Interviewer: The target is a phage integrase central domain-containing protein from Moraxella caprae: MDPLENRDAQKQNELIKRANTLNHFIDEWQTIQHAKNLAPDTYRKQNDNTARIRKSLGHLQITDISPATIIEFVNDIQKTRIYKGIEVKGVLKSILQIAVSRRIINHNPASDLTGTYT

The starting nanobody, numbered sequentially along its chain, is: QVQLQESGGGLVQAGGSLRLSCAASGTIFSIYNNGWYRQAPGKEREFVAAIFYTGGTFYADSVKGRFTISRDNAKNTVYLQMNSLKPEDTAVYYCAVQQYSDDSGYTKTYWGQGTQVTVSS

The predicted pose of the binder on its target:
């Protein structure tokens, strides 16, 4: 194999990894939401919820997000803001469902969580 | 540098068809989300269609069933097939790609220069 072709393949794999992060699925979810012509206050809440998710989890590979990861993230929010944690958990579950429907993962890790307020 | 070049616009009678193309350099369409947007005179730019790196597509309600977005990975090109065109579809059409940016911690959108589509009655 040509060494230059090997470098290009490694570069391509790195780009695929970066594209396969939670941030990528947040972007897809936001595109879908923006096409729904929702009220301005709804977009404001969604932007806050996705900003929290991006800050904490956005860089993670979609396949590395476990139920334990989500429980820890939601519980941290719920130390001070129980309803915000519920809101963010719901948005995160919807985003992860895109990855399920695209068959990147087989099961939504936000399903059937224990240890967070409902 | 990311460069996007749209082509295929023009003047067409209502009920007609056009196919827009967007060729890219400096990015790889197959691993990012791609889309088409449009802007009519005096209006805000609006979403038309997206093709996601995962293979999913999504359309604005106003074009659903008439427009089809597709991608040719070998040519690094995204297409918009526009059928049953209406005068309301008259706009400048922009191609876009969403890339992750480590500098901002968010996705950066790169835009083409646009191609004019005019649909006459």
């Amino acid at each position: 194999m040509d060494p230059l072709e090997n470098r290009d393949a490694q570069k391509q794999n790195e780009l695929i990894k970066r594209a396969n992060t939670l941030n990528h699925f947040i972007d897809e979810w936001q595109t879908i939401q923006h096409a729904k012509n929702l009220a301005p206050d709804t977009y404001r809440k969604q932007n806050d919820n996705t900003a929290r998710i991006r800050k904490s989890l956005g860089h993670l590979q979609i396949t590395d997000i476990s139920p334990a990861t989500i429980i820890e993230f939601v519980n941290d929010i719920q130390k001070t803001r129980i309803y915000k944690g519920i809101e963010v958990k719901g948005v995160l579950k919807s985003i992860l469902q895109i990855a399920v429907s695209r068959r990147i993962i087989n099961h939504n890790p936000a399903s059937d969580l224990t240890g967070t307020y409902t | 540098q990311v460069q996007l070049q749209e082509s295929g616009g023009g003047l067409v009678q209502a009920g007609g068809s056009l196919r827009l193309s967007c060729a890219a350099s400096g990015t790889i369409f197959s691993i990012y989300n791609n889309g088409w947007y449009r802007q009519a005179p005096g209006k805000e730019r609006e979403f038309v269609a997206a093709i996601f790196y995962t293979g999913g597509t999504f359309y604005a309600d106003s074009v659903k069933g008439r427009f089809t977005i597709s991608r040719d990975n070998a040519k690094n090109t995204v297409y918009l097939q526009m059928n049953s065109l209406k005068p309301e579809d008259t706009a400048v059409y922009y191609c876009a790609v969403q890339q992750y940016s480590d500098d901002s911690g968010y996705t950066k959108t790169y835009w083409g220069q646009g191609t004019q589509v005019t649909v006459s009655s």

Designer: Every structure and outcome here is a computed prediction, not an assay result.

Interviewer: The first mutant has Y to F at position 32 in CDR1 and F to P at 52 in CDR2. Binder Y32 grazes target H24, and F52 rests on target E28 and T31. What affinity change is expected?

Designer: A predicted decrease, so the start remains the running best. No reliable pose emerges. Proline removes an aromatic face and constrains the backbone, which may matter, but the substitutions can't be separated.

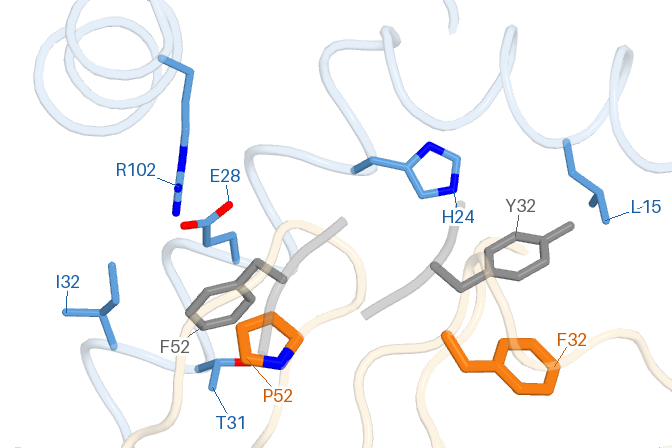
Positions 32 (Y to F) and 52 (F to P) near target H24, E28 and T31, with old side chains gray, new ones orange and target residues blue. In every panel, a dashed line is a polar contact in that particular model; the description keeps to bonds found in a majority of the models.

Interviewer: Take F to I at position 58 and Y to R at 106 in CDR3. F58 covers target I32 and A35; Y106 has no consistent partner. Improvement or regression?

Designer: A predicted regression, with uncertain placement. Isoleucine may cover that hydrophobic patch less well than a ring.

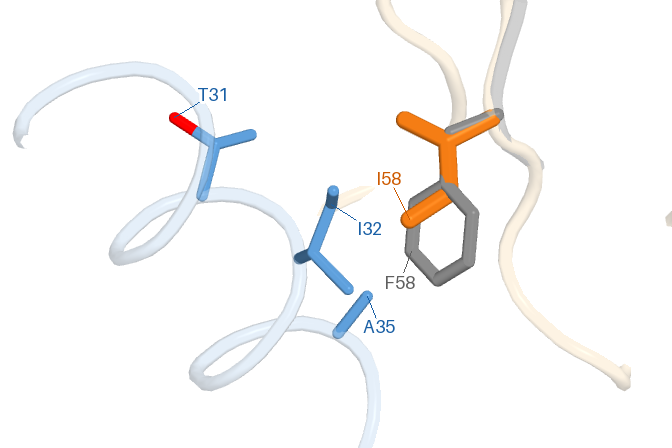
F to I at position 58, beside target T31, I32 and A35.

Interviewer: In CDR3, Y100 lies against target N23 and H24, and D102 forms a salt bridge with target R18. Is the target predicted to be bound less tightly after Y to I at position 100 and D to E at 102?

Designer: No, more tightly, by prediction, making this the running best. I100 meets target R18, A19 and H24, while E102 touches R18 without the salt bridge. Nonpolar packing may outweigh the lost charge pair, though neither substitution is isolated.

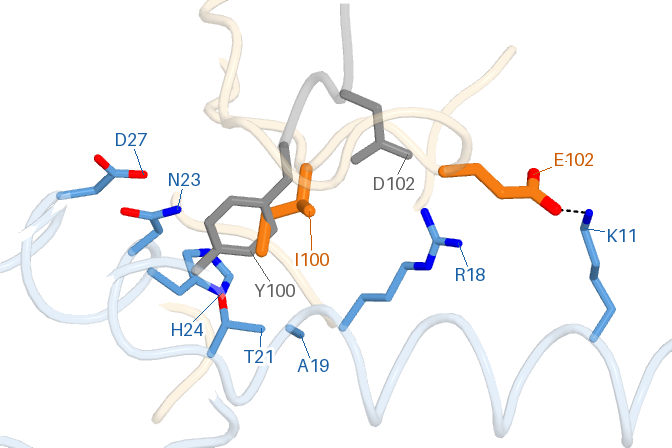
Y to I at position 100 and D to E at 102, near target R18, A19, N23 and H24.

Interviewer: Do F to H at position 52 and Y to T at 53 push predicted affinity up or down? F52 rests on target E28 and T31. Y53 lies against target A19, H24 and F25, hydrogen bonding to N20 and the A19 backbone.

Designer: Sharply down in the prediction, with no dependable pose. Histidine is more polar than phenylalanine, and threonine probably can't span tyrosine's contacts.

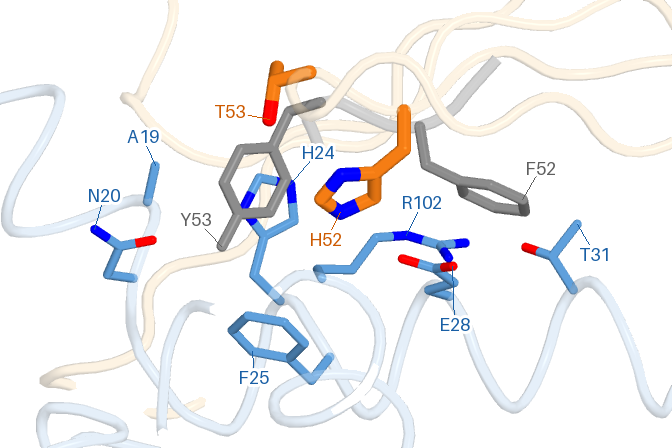
Positions 52 (F to H) and 53 (Y to T) overlaid on the earlier pose, near target N20, H24, E28 and T31.

Interviewer: What is expected from Y to R at position 53 with F to L at 58? Y53 sits by target A19, H24 and F25, and F58 by target I32 and A35.

Designer: Lower predicted affinity and no settled placement. Both mutants that trade F58 for an aliphatic residue fall behind, hinting that its ring helps, but each has a second substitution.

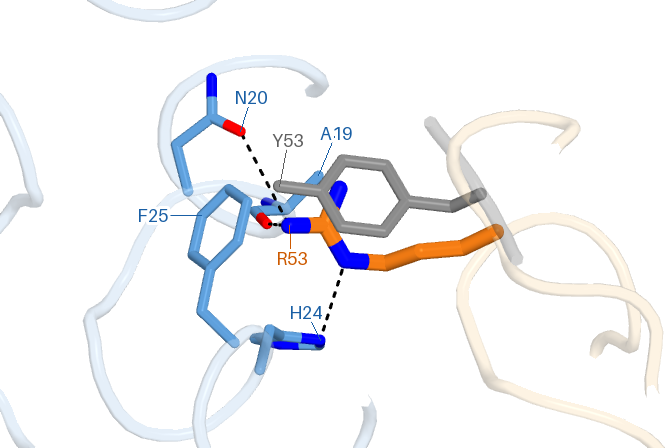
Y to R at position 53, near target A19, N20, H24 and F25.

Interviewer: Y32 now leans on target H24, which Y53 also touches alongside its hydrogen bonds. Are Y to V at position 32 and Y to K at 53 an improvement or a regression?

Designer: A computed regression. The pose moves, V32 has no lasting contact, and K53 keeps only target H24. Binder Q98 gains a hydrogen bond to target T31, apparently too little to offset the losses.

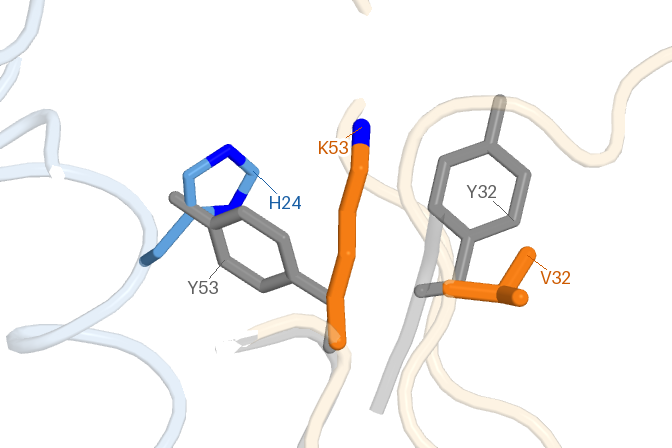
Positions 32 (Y to V) and 53 (Y to K) by target H24, with the old binder overlaid on the new pose.

Interviewer: Is binding expected to loosen with F to Y at position 52 and Y to W at 53? F52 covers target E28 and T31, and Y53 covers target A19, H24 and F25.

Designer: Yes, greatly, in the model, which finds no trustworthy pose. Aromatic character alone seems insufficient; the added hydroxyl or larger ring may not fit.

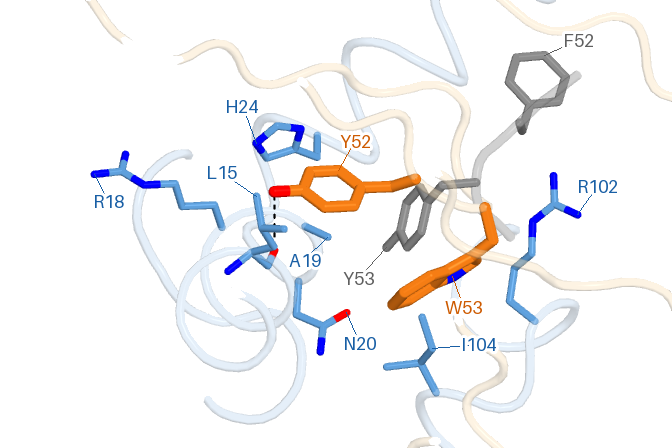
F to Y at position 52 and Y to W at 53, near target A19, N20, H24 and R102.

Interviewer: Consider Y to R at position 53 with Q to Y at 98 in CDR3. Y53 hydrogen bonds to target A19 and N20, and Q98 touches target D27. Up or down?

Designer: Predicted affinity goes down, and the placement is unclear. Tyrosine could be too bulky at 98, but no contacts are available to confirm that.

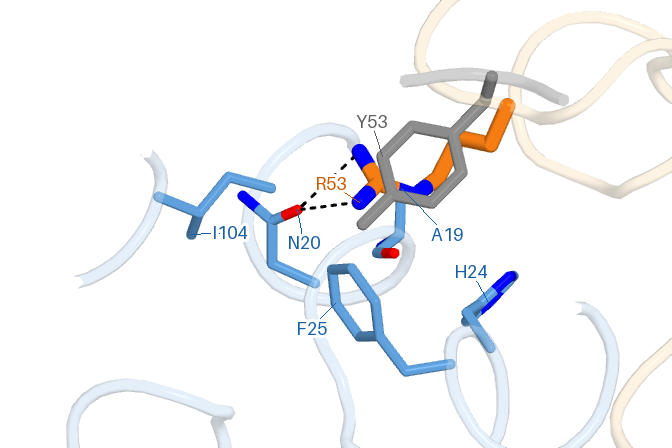
Y to R at position 53, near target A19, N20, H24, F25 and I104.

Interviewer: What change is expected from F to K at position 52 and E back to D at 102? F52 rests on target E28 and T31, and E102 on target R18.

Designer: A large predicted decrease, without a reliable pose. Lysine might pair with E28, yet it lacks a flat packing face. Aspartate is tolerated in the starting design, so I suspect position 52.

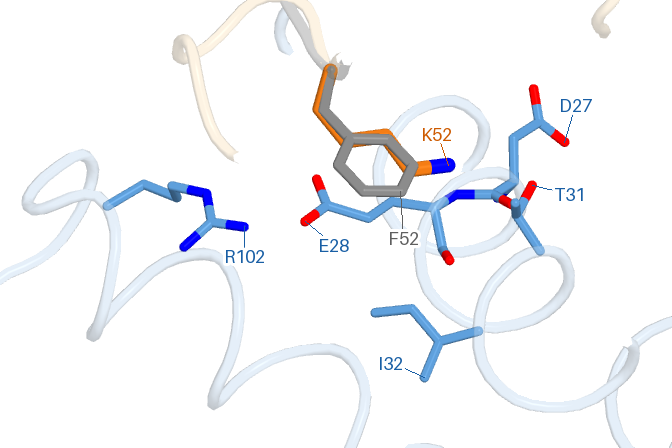
F to K at position 52, overlaid on the earlier pose near target E28, T31 and I32.

Interviewer: I28 in CDR1 brushes target L15, and T107 in CDR3 hydrogen bonds to target D27. Do I to D at position 28 and T to W at 107 improve on the running best?

Designer: They bring a steep predicted regression, with no dependable pose. A charge beside leucine, or tryptophan's bulk replacing a small polar group, could be responsible.

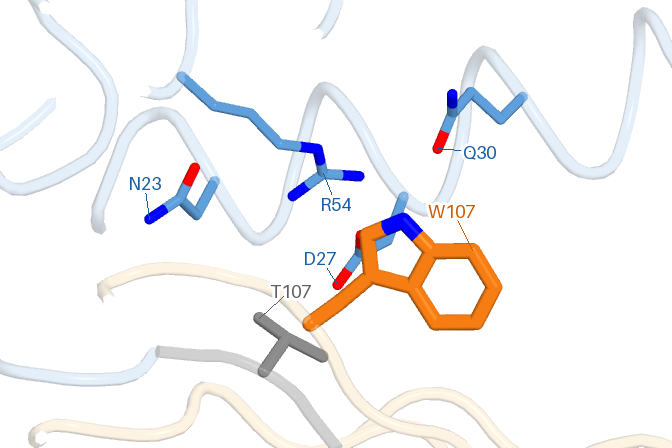
T to W at position 107, overlaid on the earlier pose near target D27, Q30 and R54.

Interviewer: Is the target expected to be held less tightly with Y to R at position 53 and Q to H at 98? Again, Y53 bonds to target A19 and N20, and Q98 touches target D27.

Designer: No, far more tightly in the prediction, and this becomes the running best. R53 keeps those hydrogen bonds, and H98 packs against and hydrogen bonds to target D27 and T31. Binder F52 also reaches target I32, though T107 loses its bond to D27. Since R53 falls behind with other partners, I infer that the compact, polar histidine ring matters, at least in this combination.

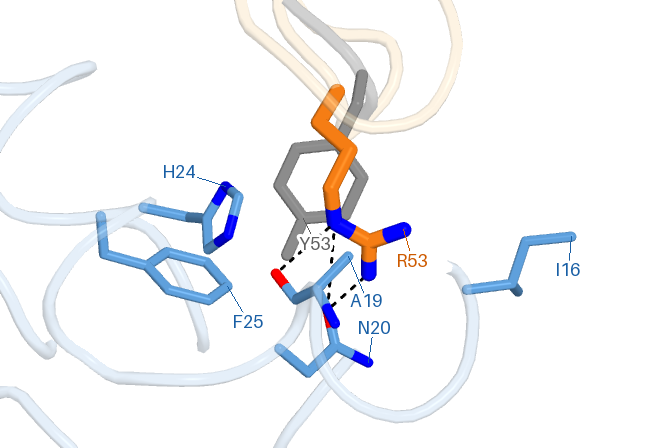
Y to R at position 53, near target I16, A19, N20 and H24.

Interviewer: In CDR3, the G105 backbone hydrogen bonds to target R54, and T107 touches target D27. Which way do G to L at position 105 and T to F at 107 push computed affinity?

Designer: Up, by prediction, so both are carried forward in a shifted pose. L105 lies against target A51, R54 and K55. F107 meets target Q30, T31 and H34, with a backbone hydrogen bond to N47, while binder I31 leaves target L15 and I16. The larger side chains probably bury more helix surface, including the nonpolar stems of arginine and lysine.

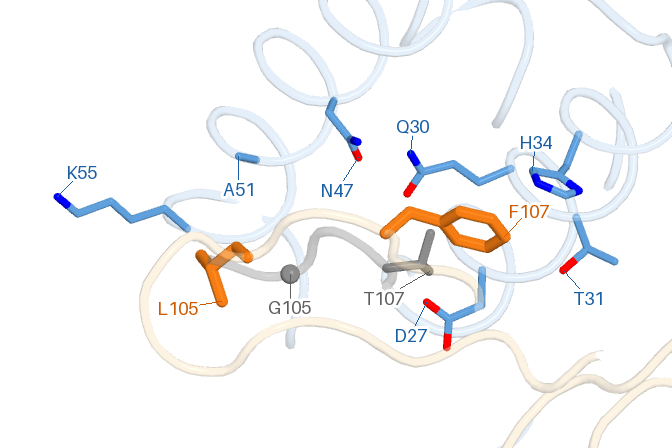
Positions 105 (G to L) and 107 (T to F) near target Q30, H34, A51 and K55, with the old binder overlaid on the new pose.

Interviewer: I100 now touches target R54, and Y106 covers target N47, D48 and A51. What is expected from I back to Y at position 100 and Y to A at 106?

Designer: A large drop in predicted affinity. Y100 still touches R54, but A106 only grazes N47, and binder framework residue Y37 loses packing against target H34 and A35. The missing ring at 106 is a plausible cause.

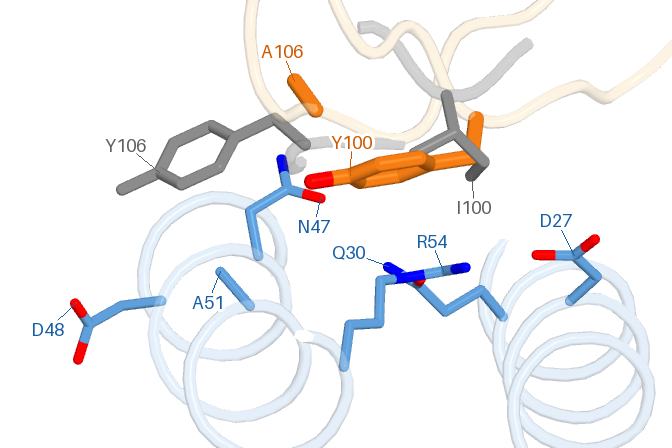
I to Y at position 100 and Y to A at 106, near target N47, D48, A51 and R54.

Interviewer: Are I to N at position 31 and T to I at 109 an improvement or a regression? I31 has no regular partner now; T109 packs against and hydrogen bonds to target H34.

Designer: A major predicted regression. The pose shifts, and N31 finds no partner either. I109 still touches H34 but lacks a hydroxyl, and binder Y37 also loses its hydrogen bonds to H34. That polar network seems important.

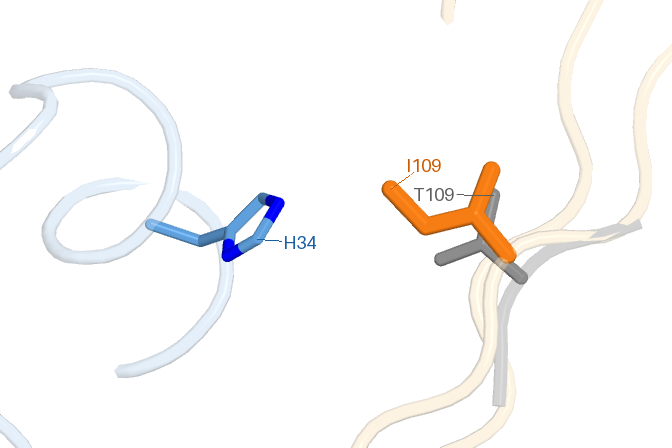
T to I at position 109 by target H34, with the old binder overlaid on the new pose.

Interviewer: N33 in CDR1 hydrogen bonds to target T31 and the D27 backbone, and F107 rests on target Q30, T31 and H34. Does predicted binding weaken with N to L at position 33 and F to Y at 107?

Designer: Yes, considerably, as modelled, and no convincing pose remains. Leucine can't make asparagine's side-chain hydrogen bonds, and tyrosine's hydroxyl may crowd the site.

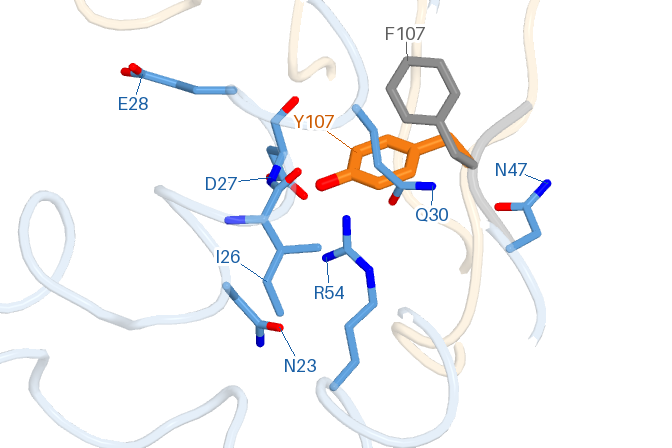
F to Y at position 107, overlaid on the earlier pose near target D27, Q30 and N47.

Interviewer: Y106 covers target N47, D48 and A51, and T109 bonds to target H34. Do Y to D at position 106 and T to V at 109 move modelled affinity up or down?

Designer: Far down, computationally. D106 keeps only N47 and brings a negative charge near target D48. V109 resembles threonine in shape and touches H34, but can't hydrogen bond to it. Either loss could contribute.

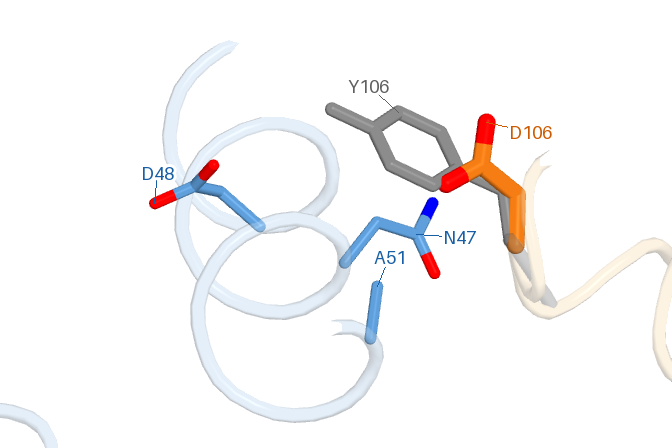
Y to D at position 106, near target N47, D48 and A51.

Interviewer: What is expected from F to E at position 52 and H to S at 98? F52 spans target E28, T31 and I32, and H98 now rests on target T31 and H34.

Designer: A large predicted decrease, with placement uncertain. Glutamate may repel target E28, and serine is probably too small to fill histidine's space.

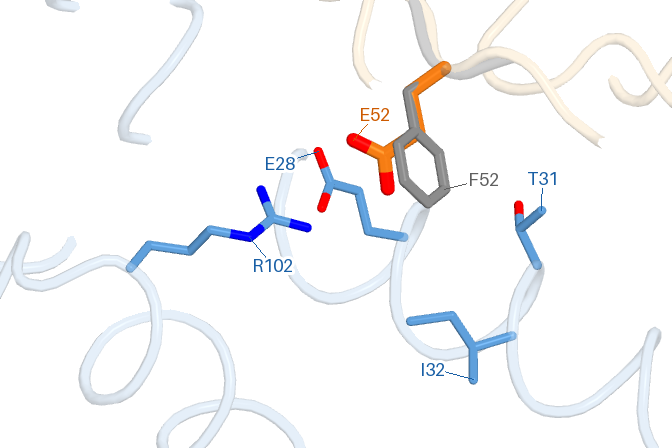
F to E at position 52, overlaid on the earlier pose near target E28, T31 and I32.

Interviewer: Do F to I at position 52 and Y to N at 106 improve on the running best? F52 covers target E28, T31 and I32, and Y106 covers target N47, D48 and A51.

Designer: They regress badly in the prediction and yield no reliable pose. Both swap a broad face for something smaller, which likely costs packing.

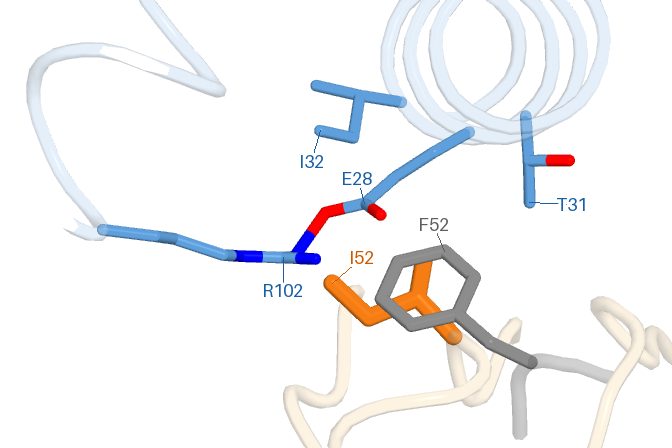
F to I at position 52, near target E28, T31, I32 and R102.

Interviewer: Is the target predicted to be bound less tightly after F to M at position 52 and I to L at 100? F52 spans target E28, T31 and I32, and I100 touches target R54.

Designer: Yes, much less tightly, by prediction. M52 keeps the same partners, but L100 has no lasting contact and binder Y37 loses target H34. Exact shape may matter, though the contacts don't fully explain so large a drop.

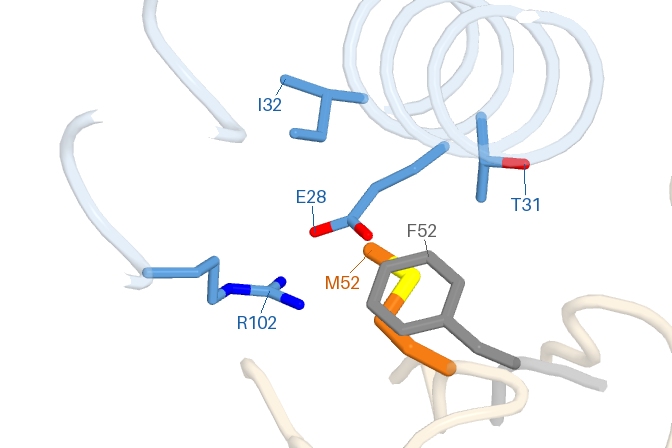
F to M at position 52, near target E28, T31, I32 and R102.

Interviewer: Which design is best overall?

Designer: The one carrying R53, H98, I100, E102, L105 and F107. It is predicted to bind far better than the start, with a confidently modelled interface: QVQLQESGGGLVQAGGSLRLSCAASGTIFSIYNNGWYRQAPGKEREFVAAIFRTGGTFYADSVKGRFTISRDNAKNTVYLQMNSLKPEDTAVYYCAVHQISEDSLYFKTYWGQGTQVTVSS

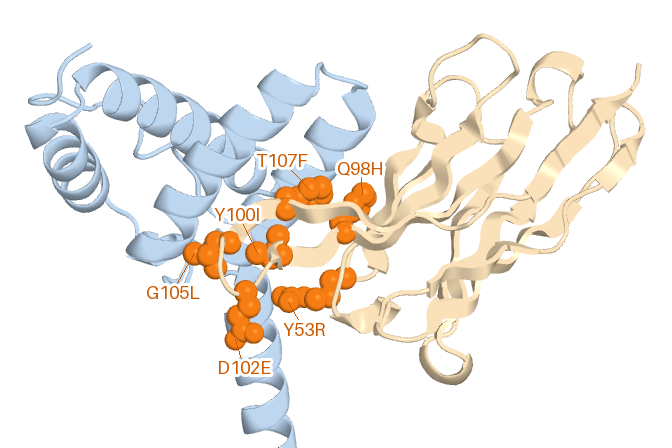
The final complex, with the target pale blue, the binder pale orange and side chains that differ from the start as orange spheres.

Interviewer: What does this target want from a binder?

Designer: The predictions favor covering the target's helical face from D27 to A35, plus N47 to K55. On the first patch, they favor phenylalanines at binder positions 52, 58 and 107 and histidine at 98. Hydrogen bonds come from binder N33 to target D27 and T31, and from binder Y37 and T109 to target H34. The second patch suits nonpolar I100 and L105 and an aromatic Y106. R53 and E102 make no steady final contacts, so their contribution is unclear.

The predictions discourage replacing F52, shrinking Y106, removing hydrogen-bonding groups at 33 or 109, putting acids near target E28 or D48, and using rings larger than phenylalanine at 107. Because substitutions come in pairs, each single-position preference remains an inference.